Reading a nanobody interface on a HicB antitoxin, one mutation at a time

The target here is a HicB family antitoxin from Blautia, the half of a type II toxin-antitoxin pair that keeps its partner toxin in check. The sequence may be only one domain of the protein.

Target sequence: MNYSVILKYSSTDQCYIISVPDLPGCMADGNTPNEAYENIKTVIEEYIEAAHMEDRKIPEPSFGNEL

The binder is a nanobody, a single antibody domain that usually grips its target with three loops, CDR1, CDR2 and CDR3.

Starting nanobody: QVQLVESGGGLVQPRGSLRLSCAASGFSFSVRRMSWYRQAPGKEREMVSTISHKHGNTNYSDSVKGRFTISRDNAKNTVYLHMNSLKPEDTAVYYCNALGYYPAPWGQGTQVTVSS

Here is the predicted structure of the unmutated complex.
Amino acid sequence: MNYSVILKYSSTDQCYIISVPDLPGCMADGNTPNEAYENIKTVIEEYIEAAHMEDRKIPEPSFGNEL
Amino acid sequence: QVQLVESGGGLVQPRGSLRLSCAASGFSFSVRRMSWYRQAPGKEREMVSTISHKHGNTNYSDSVKGRFTISRDNAKNTVYLHMNSLKPEDTAVYYCNALGYYPAPWGQGTQVTVSS
Repeated sequence: MNYSVILKYSSTDQCYIISVPDLPGCMADGNTPNEAYENIKTVIEEYIEAAHMEDRKIPEPSFGNEL
Repeated sequence: QVQLVESGGGLVQPRGSLRLSCAASGFSFSVRRMSWYRQAPGKEREMVSTISHKHGNTNYSDSVKGRFTISRDNAKNTVYLHMNSLKPEDTAVYYCNALGYYPAPWGQGTQVTVSS
């Protein structure tokens, strides 16, 4: 399942922050855009695994589909 | 099984120092932003400091900036909070958290008490 991501630079943290709009609380960071993207892939996998282990529903990817 | 175990708290005199530790397990620690929070009696839990997935990219609340230092050791899956120049208003239960995990895992915390 492919989720949309939002990548932004945080001047406060001096790093890139990447988040998943459809998955509340799912975020990662990196010193470069590529590093943030590699890290969020791991975080998404663990987020989904934890939800399945807890029988929680996971929102389907929907962000940005109207673009 | 995500677990976060805080330790290192205690009773300390004003202007004293403490080092808190947070041992993490059950998730990919090295790719996660880690944060320290604190909660004083009757107050909401507040952010104290954050550190990106690598050492060096840190942020602090105004109330602790210049006095507290966050660090991490990815080989030990541990995040630290070095607290210097402690004040009575720093009295609280301190918690760490691994951002990006839902629901956010909270440990039992570690009590820091600064005598007045």

Residues are numbered straight along each chain, not by an antibody scheme. Every structure and every binding outcome below comes from computation; nothing has been measured in a laboratory.

The modelled site combines a helix, a strand and the loops beside them. The target's helix offers N39, T42, V43, E46 and Y47, with E54 and R56 further along the chain. Its strands and loops offer D13, G25, M27, D29 and N31. The surface is rich in acid, with small greasy patches at V43 and M27. In the starting design, CDR1 covers much of the helix: S28 hydrogen-bonds to E46, V31 rests on N39 and T42, and R32 forms a salt bridge with E46. R33 reaches the other way, to D13 and D29. In CDR2, H53 meets D29 and E35, while K54 pairs with E35. In CDR3, Y102 lies against Y47 and R56. Each round changes the running best, and a change is kept only if it is predicted to bind better.

The first round makes the R32Y mutation in CDR1. If it were made, binding to the target would probably be much improved, so Y32 enters the running best. The old arginine touched V43 and formed a salt bridge with E46. The tyrosine still touches V43 and swaps the salt bridge for a hydrogen bond to E46. A likely reason is that an aromatic ring suits greasy V43 better than a charged chain does, while the hydroxyl still gives E46 a polar partner. Nearby, R33 now also touches M27.

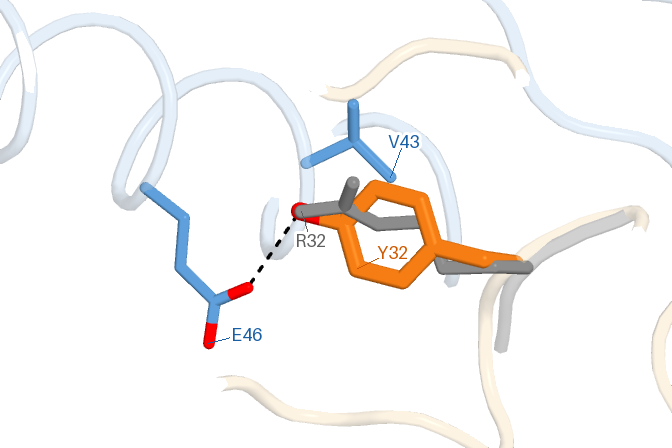
R32Y in close-up, with the old side chain in gray, the new one in orange and the target's V43 and E46 in blue. Here and below, any dashes link polar atoms that lie close in one sampled model; the description keeps to bonds found in a majority of the models.

Next comes L99F, in CDR3. The predicted effect of L99F on binding is negative, and the running best keeps its leucine. L99 has only a slight contact with the target's M27, and the phenylalanine has no more than that. What changes is next door, where the binder's R33 loses its contact with M27. Perhaps the larger ring crowds its surroundings without earning anything in return.

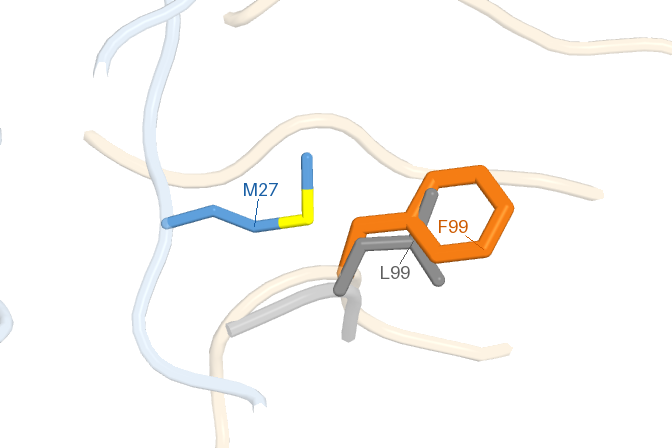
L99F in close-up, with the target's M27.

The third round tests F27S, at the start of CDR1. Scored against the running best, the variant is judged much worse in predicted binding, and F27 stays. The contacts alone would suggest otherwise: F27 only grazes E46, whereas S27 hydrogen-bonds to it, and H53 gains a hydrogen bond to the backbone of D29. The contacts don't explain the result. One possibility is that the large greasy ring helps hold the loop in shape, a job a small polar serine can't do.

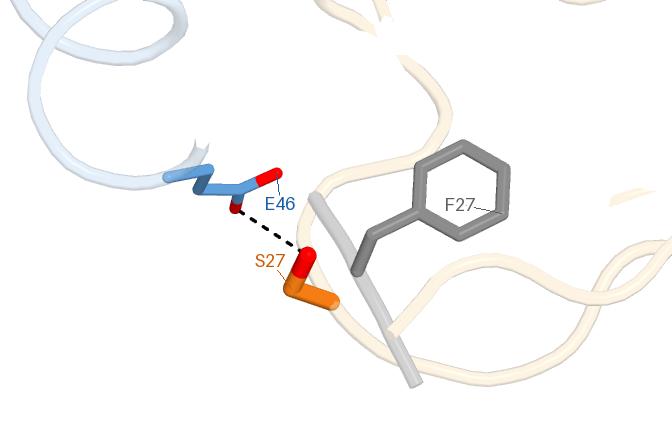
F27S in close-up, with the target's E46.

S28D follows, one position along. Against the target, the S28D form is expected to perform worse than the running best, so S28 remains. The serine hydrogen-bonds to E46 through both its backbone and its side chain. The aspartate keeps the backbone bond and touches T42, but loses the side-chain bond. Two negative charges repel, which probably makes an acid a poor neighbor for E46.

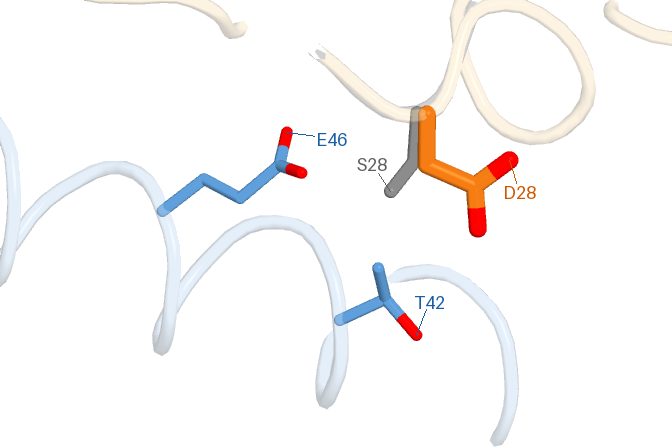
S28D in close-up, with the target's T42 and E46.

The next round pairs two CDR1 mutations, S28Y and V31L. If both were made, binding would probably be badly compromised, and neither is kept. Y28 touches T42 and E46 and keeps the backbone hydrogen bond to E46, but the side-chain bond is gone. L31 still touches T42 but no longer N39, and R33 loses M27. The extra bulk may fit poorly against the helix, though the pair was tested together and the blame can't be divided.

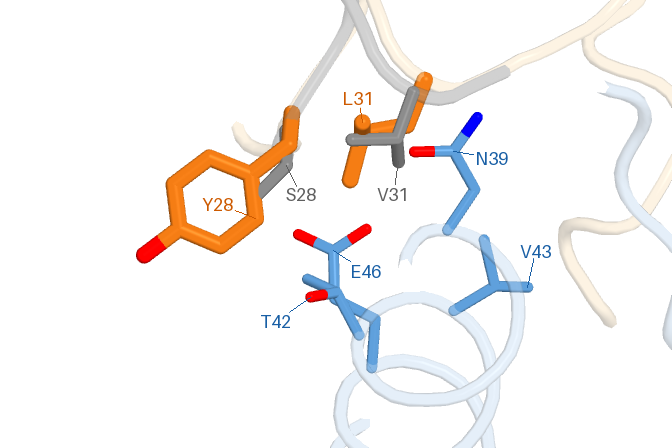
S28Y and V31L in close-up, with the target's N39, T42, V43 and E46.

Another pair comes next: Y32F in CDR1 and Y102E in CDR3. The predicted effect of the pair on binding is strongly negative, and both tyrosines stay. F32 still lies against V43 and E46 but has no hydroxyl, so the hydrogen bond to E46 disappears. E102 keeps its backbone hydrogen bond to R56 and its contact with Y47, but its side chain no longer lies against R56. Losing a polar group at one site and an aromatic ring at the other could each hurt; this round can't say which matters more.

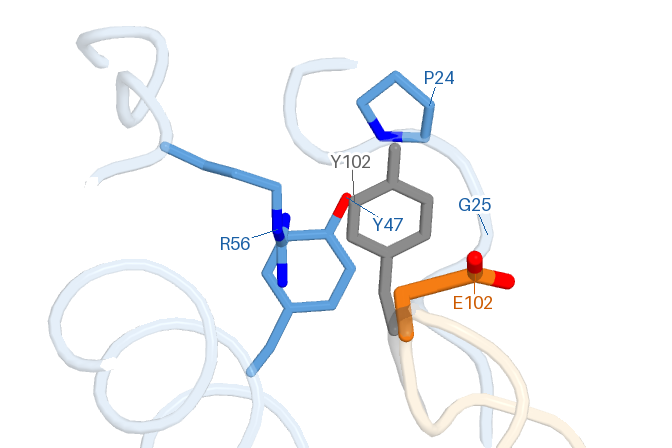
The Y102E half of the double mutant in close-up, with the target's P24, G25, Y47 and R56.

Y32P returns to position 32. The variant has been scored against the running best, and its predicted binding is judged much worse, so Y32 stays. The model can't place this variant reliably on the target, so there are no new contacts to read. Proline has neither the ring that meets V43 nor the hydroxyl that meets E46, and its rigid backbone may also disturb the loop.

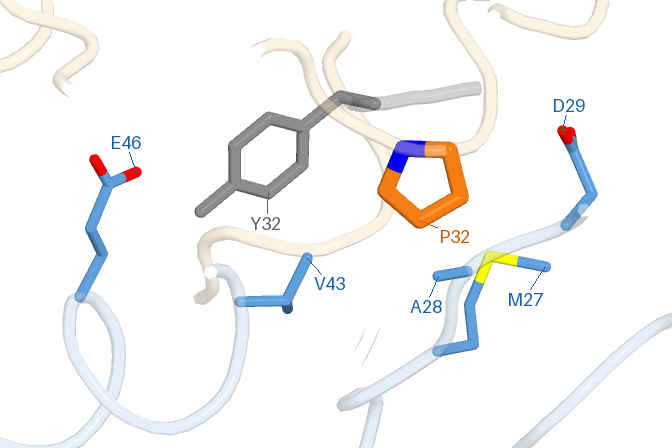
Y32P laid onto the earlier design's pose, with the target's M27, A28, D29, V43 and E46.

Position 28 comes up again with S28T. Against the target, the S28T form is predicted to perform better than the running best, and T28 is carried forward. Both hydrogen bonds to E46 survive, from the backbone and from the side chain, and the residue now also touches T42. Threonine is essentially serine with one extra methyl group, so the likely gain is a little added contact at no polar cost.

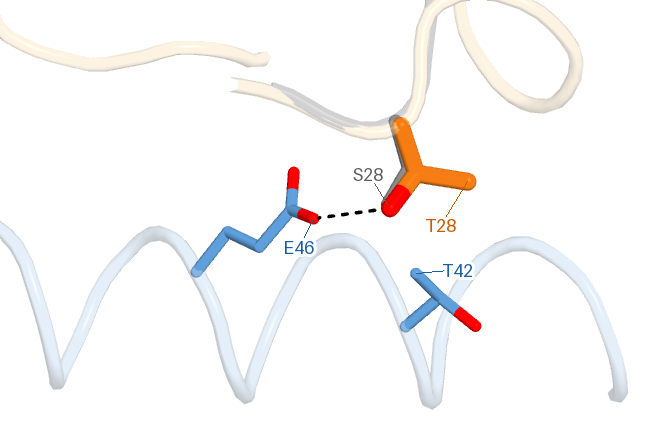
S28T in close-up, with the target's T42 and E46.

The same kind of swap is then made in CDR2, as S52T. If S52T were made, binding would probably be compromised, and S52 stays. The serine only brushes D29, while the threonine presses against it more fully. Meanwhile Y32 loses its contact with E46, though not necessarily its hydrogen bond. The added methyl may be a tight fit here, a reminder that more contact is not always better.

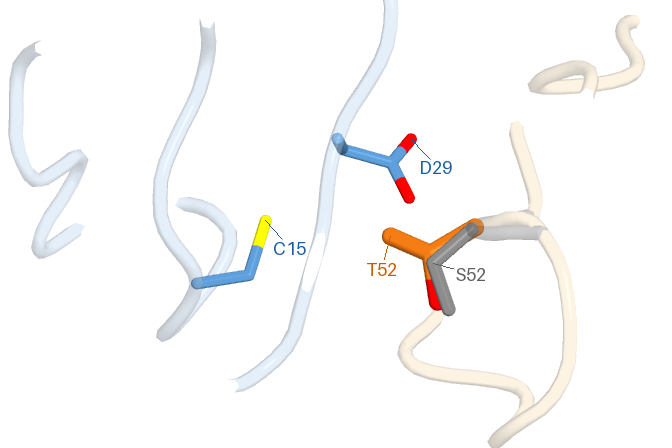
S52T in close-up, with the target's C15 and D29.

H55G, also in CDR2, removes a whole side chain. The predicted effect of H55G on binding is neutral, and the running best is unchanged. H55 has no steady contact with the target, and neither does the glycine, which fits the flat result. Small shifts elsewhere, with N57 touching D13 and C15 and Y32 losing its contact with E46, don't add up to a predicted difference.

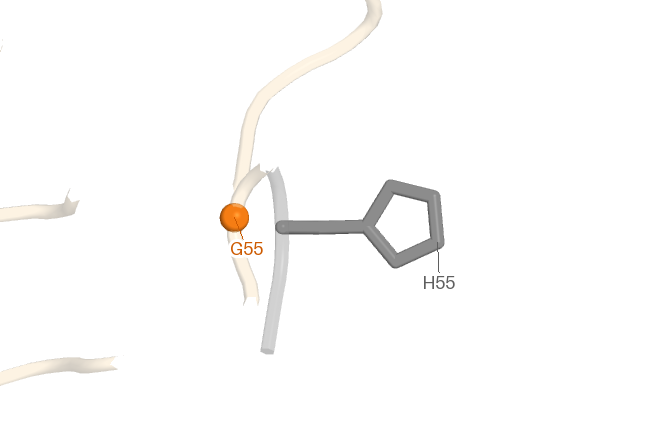
H55G in close-up, with no target residue near enough to be drawn.

Attention turns to CDR3 with P103W. Scored against the running best, the variant is judged worse in predicted binding, and P103 stays. The proline sits against E54. The tryptophan turns to R56 instead, and Y102 loses its backbone hydrogen bond to that same residue. New contacts do appear, from Y101 to A50 and from H55 to N31, but they don't seem to compensate. The bulky ring probably disturbs an arrangement that the compact proline leaves alone.

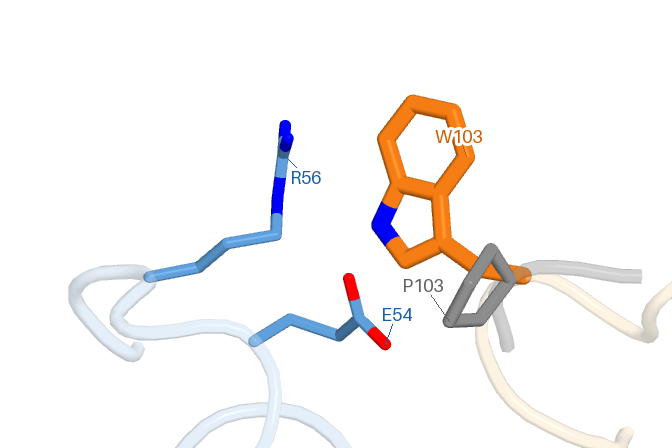
P103W in close-up, with the target's E54 and R56.

Two CDR2 mutations arrive together: H53S and K54S. Against the target, the double mutant is predicted to perform better than the running best, and both serines are carried forward. H53 was making hydrogen bonds to D29, E35 and N39, and K54 a salt bridge with E35. S53 keeps the bonds to D29 and N39, S54 bonds to N31, and E35 loses both partners. Small hydroxyl side chains may simply fit this polar edge with less strain. The two were never separated, so neither can claim the credit.

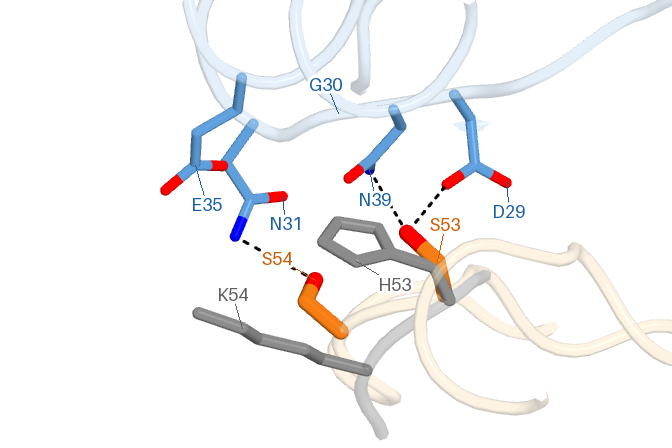
H53S and K54S in close-up, with the target's D29, G30, N31, E35 and N39.

N57S stays in CDR2. If it were made, binding would probably be untouched, and N57 remains. The asparagine side chain hydrogen-bonds to the backbone of D13 and Q14 and touches D13 and C15. The serine keeps only the D13 part. Losing the rest appears to cost little, which suggests those contacts are not critical.

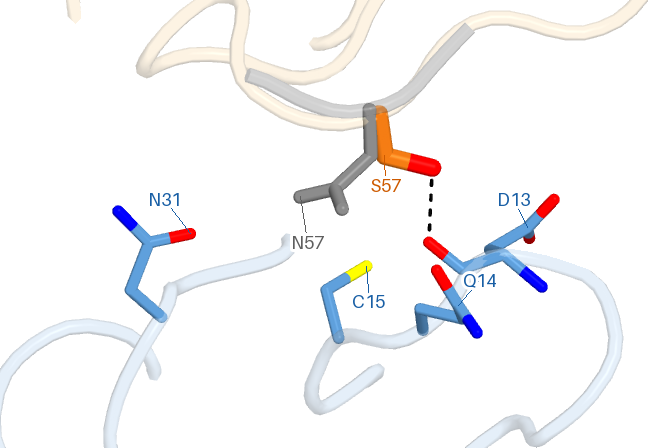
N57S in close-up, with the target's D13, Q14, C15 and N31.

The next round changes two CDR3 neighbors, L99I and G100N. The predicted effect of the pair on binding is strongly negative, and neither is kept. I99 grazes G25 where L99 grazed M27. N100 gains a hydrogen bond to the backbone of M27 and touches its side, but R33 loses its contacts with M27 and D29. Glycine is the smallest residue, so putting a side chain at position 100 may push its surroundings apart, though L99I could share the blame.

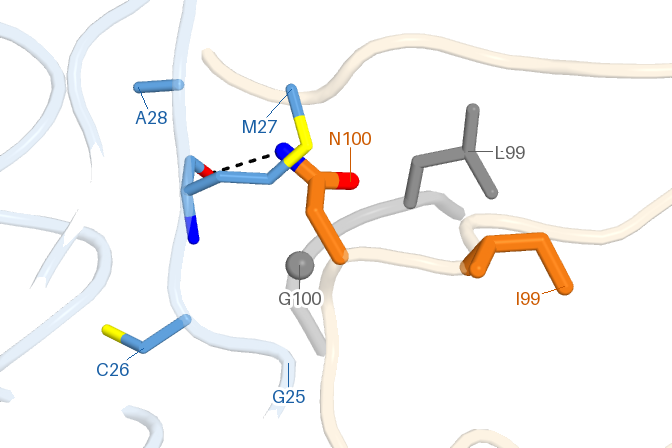
L99I and G100N in close-up, with the target's G25, C26, M27 and A28.

Y32W tries a larger aromatic at position 32. The variant has been scored against the running best, and its predicted binding is judged much worse, so the tyrosine stays. On paper little is lost: W32 still touches V43 and hydrogen-bonds to E46, and V31 and Y101 gain contacts. S53 does lose its bond to N39. The contacts don't account for so large a drop; tryptophan's extra bulk is a reasonable suspect.

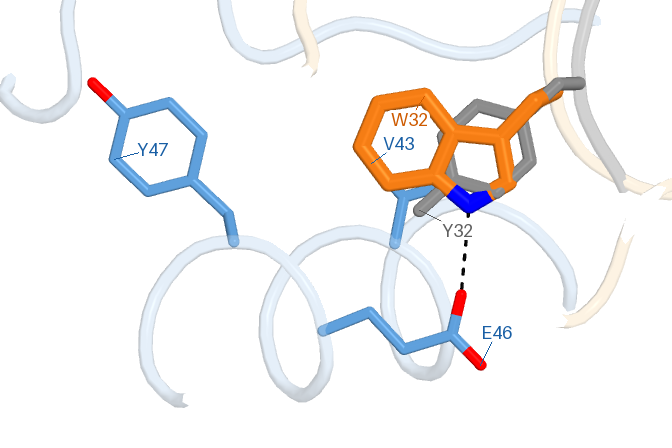
Y32W in close-up, with the target's V43, E46 and Y47.

N57Y revisits position 57 with a much bigger side chain. Against the target, the N57Y form is expected to perform on a par with the running best, which stays as it was. Y57 gives up the hydrogen bonds to the backbone of D13 and Q14 and lies against T12 and D13 instead, while N59 loses its bond to D13. The new aromatic contact probably offsets the lost polar ones.

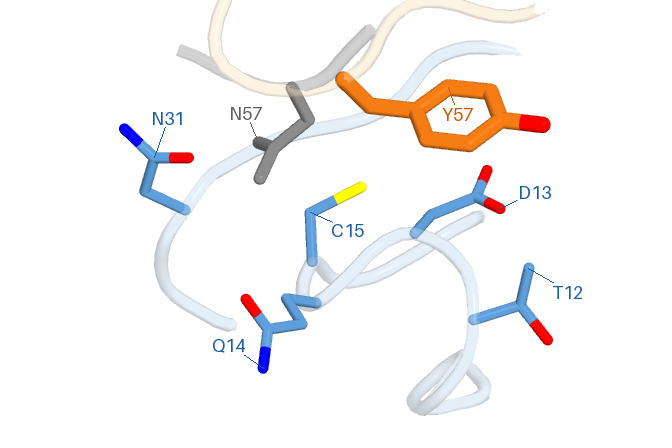
N57Y in close-up, with the target's T12, D13, Q14, C15 and N31.

S53N goes back to the edge of CDR2. If S53N were made, binding would probably be compromised, and S53 stays. The backbone hydrogen bond to D29 holds, but the serine's side-chain bond to N39 is lost. The asparagine bonds to the backbone of D29 and crowds against that residue, while R33 loses its own contact there. The longer side chain may be more than this spot can take.

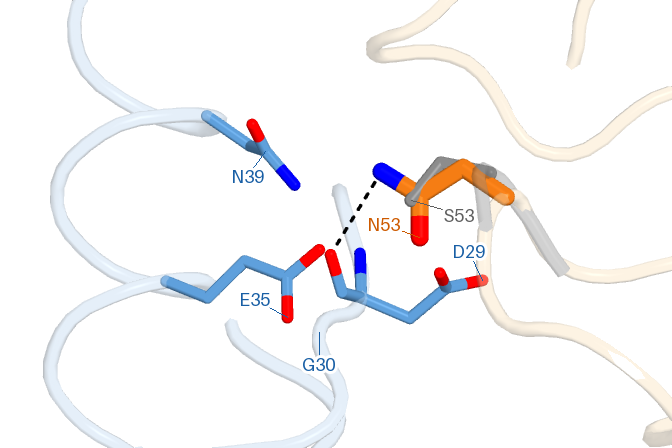
S53N in close-up, with the target's D29, G30, E35 and N39.

That leaves the overall best, the starting nanobody with S28T, R32Y, H53S and K54S, and it is predicted to bind far better than the start.

Final nanobody: QVQLVESGGGLVQPRGSLRLSCAASGFTFSVYRMSWYRQAPGKEREMVSTISSSHGNTNYSDSVKGRFTISRDNAKNTVYLHMNSLKPEDTAVYYCNALGYYPAPWGQGTQVTVSS

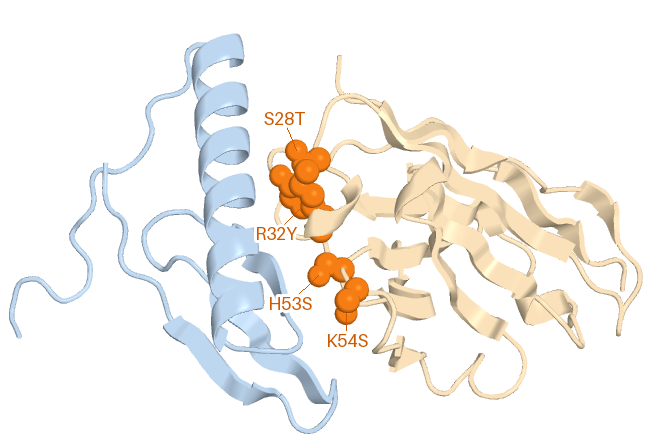
The whole final complex, target in pale blue and binder in pale orange, with the changed side chains as orange spheres.

What does this target want from a binder? The predictions put the most weight on the helix around V43 and E46. At position 32 they favor tyrosine, a ring for V43 plus a hydroxyl for E46. Arginine, proline and tryptophan all fare much worse, and so does phenylalanine, though that was tested only alongside Y102E. At position 28 they favor a small side chain with a hydroxyl, threonine over serine, and disfavor an acid beside E46. Tyrosine there failed only in company with V31L.

On the acidic side, R33 bridges D13 and D29 throughout, but it was never mutated, so its importance is inferred from its contacts. Next to it, the predictions favor small residues: serine at 52 rather than threonine, and serine at 53 rather than asparagine. Serines at 53 and 54 together beat histidine and lysine, even at the price of the salt bridge to E35. Positions 55 and 57 tolerate the changes tried, which makes them better places to adjust other properties than to seek affinity.

In CDR3, the predictions favor keeping L99 and P103, and probably G100 and Y102, whose changes were tested only in pairs. F27 also seems worth leaving alone, despite its slight contact with the target. The broad advice is to match the acids with hydroxyls or a well-placed arginine, give V43 a ring of moderate size, and avoid both added acid near E46 and bulk in the tight spots.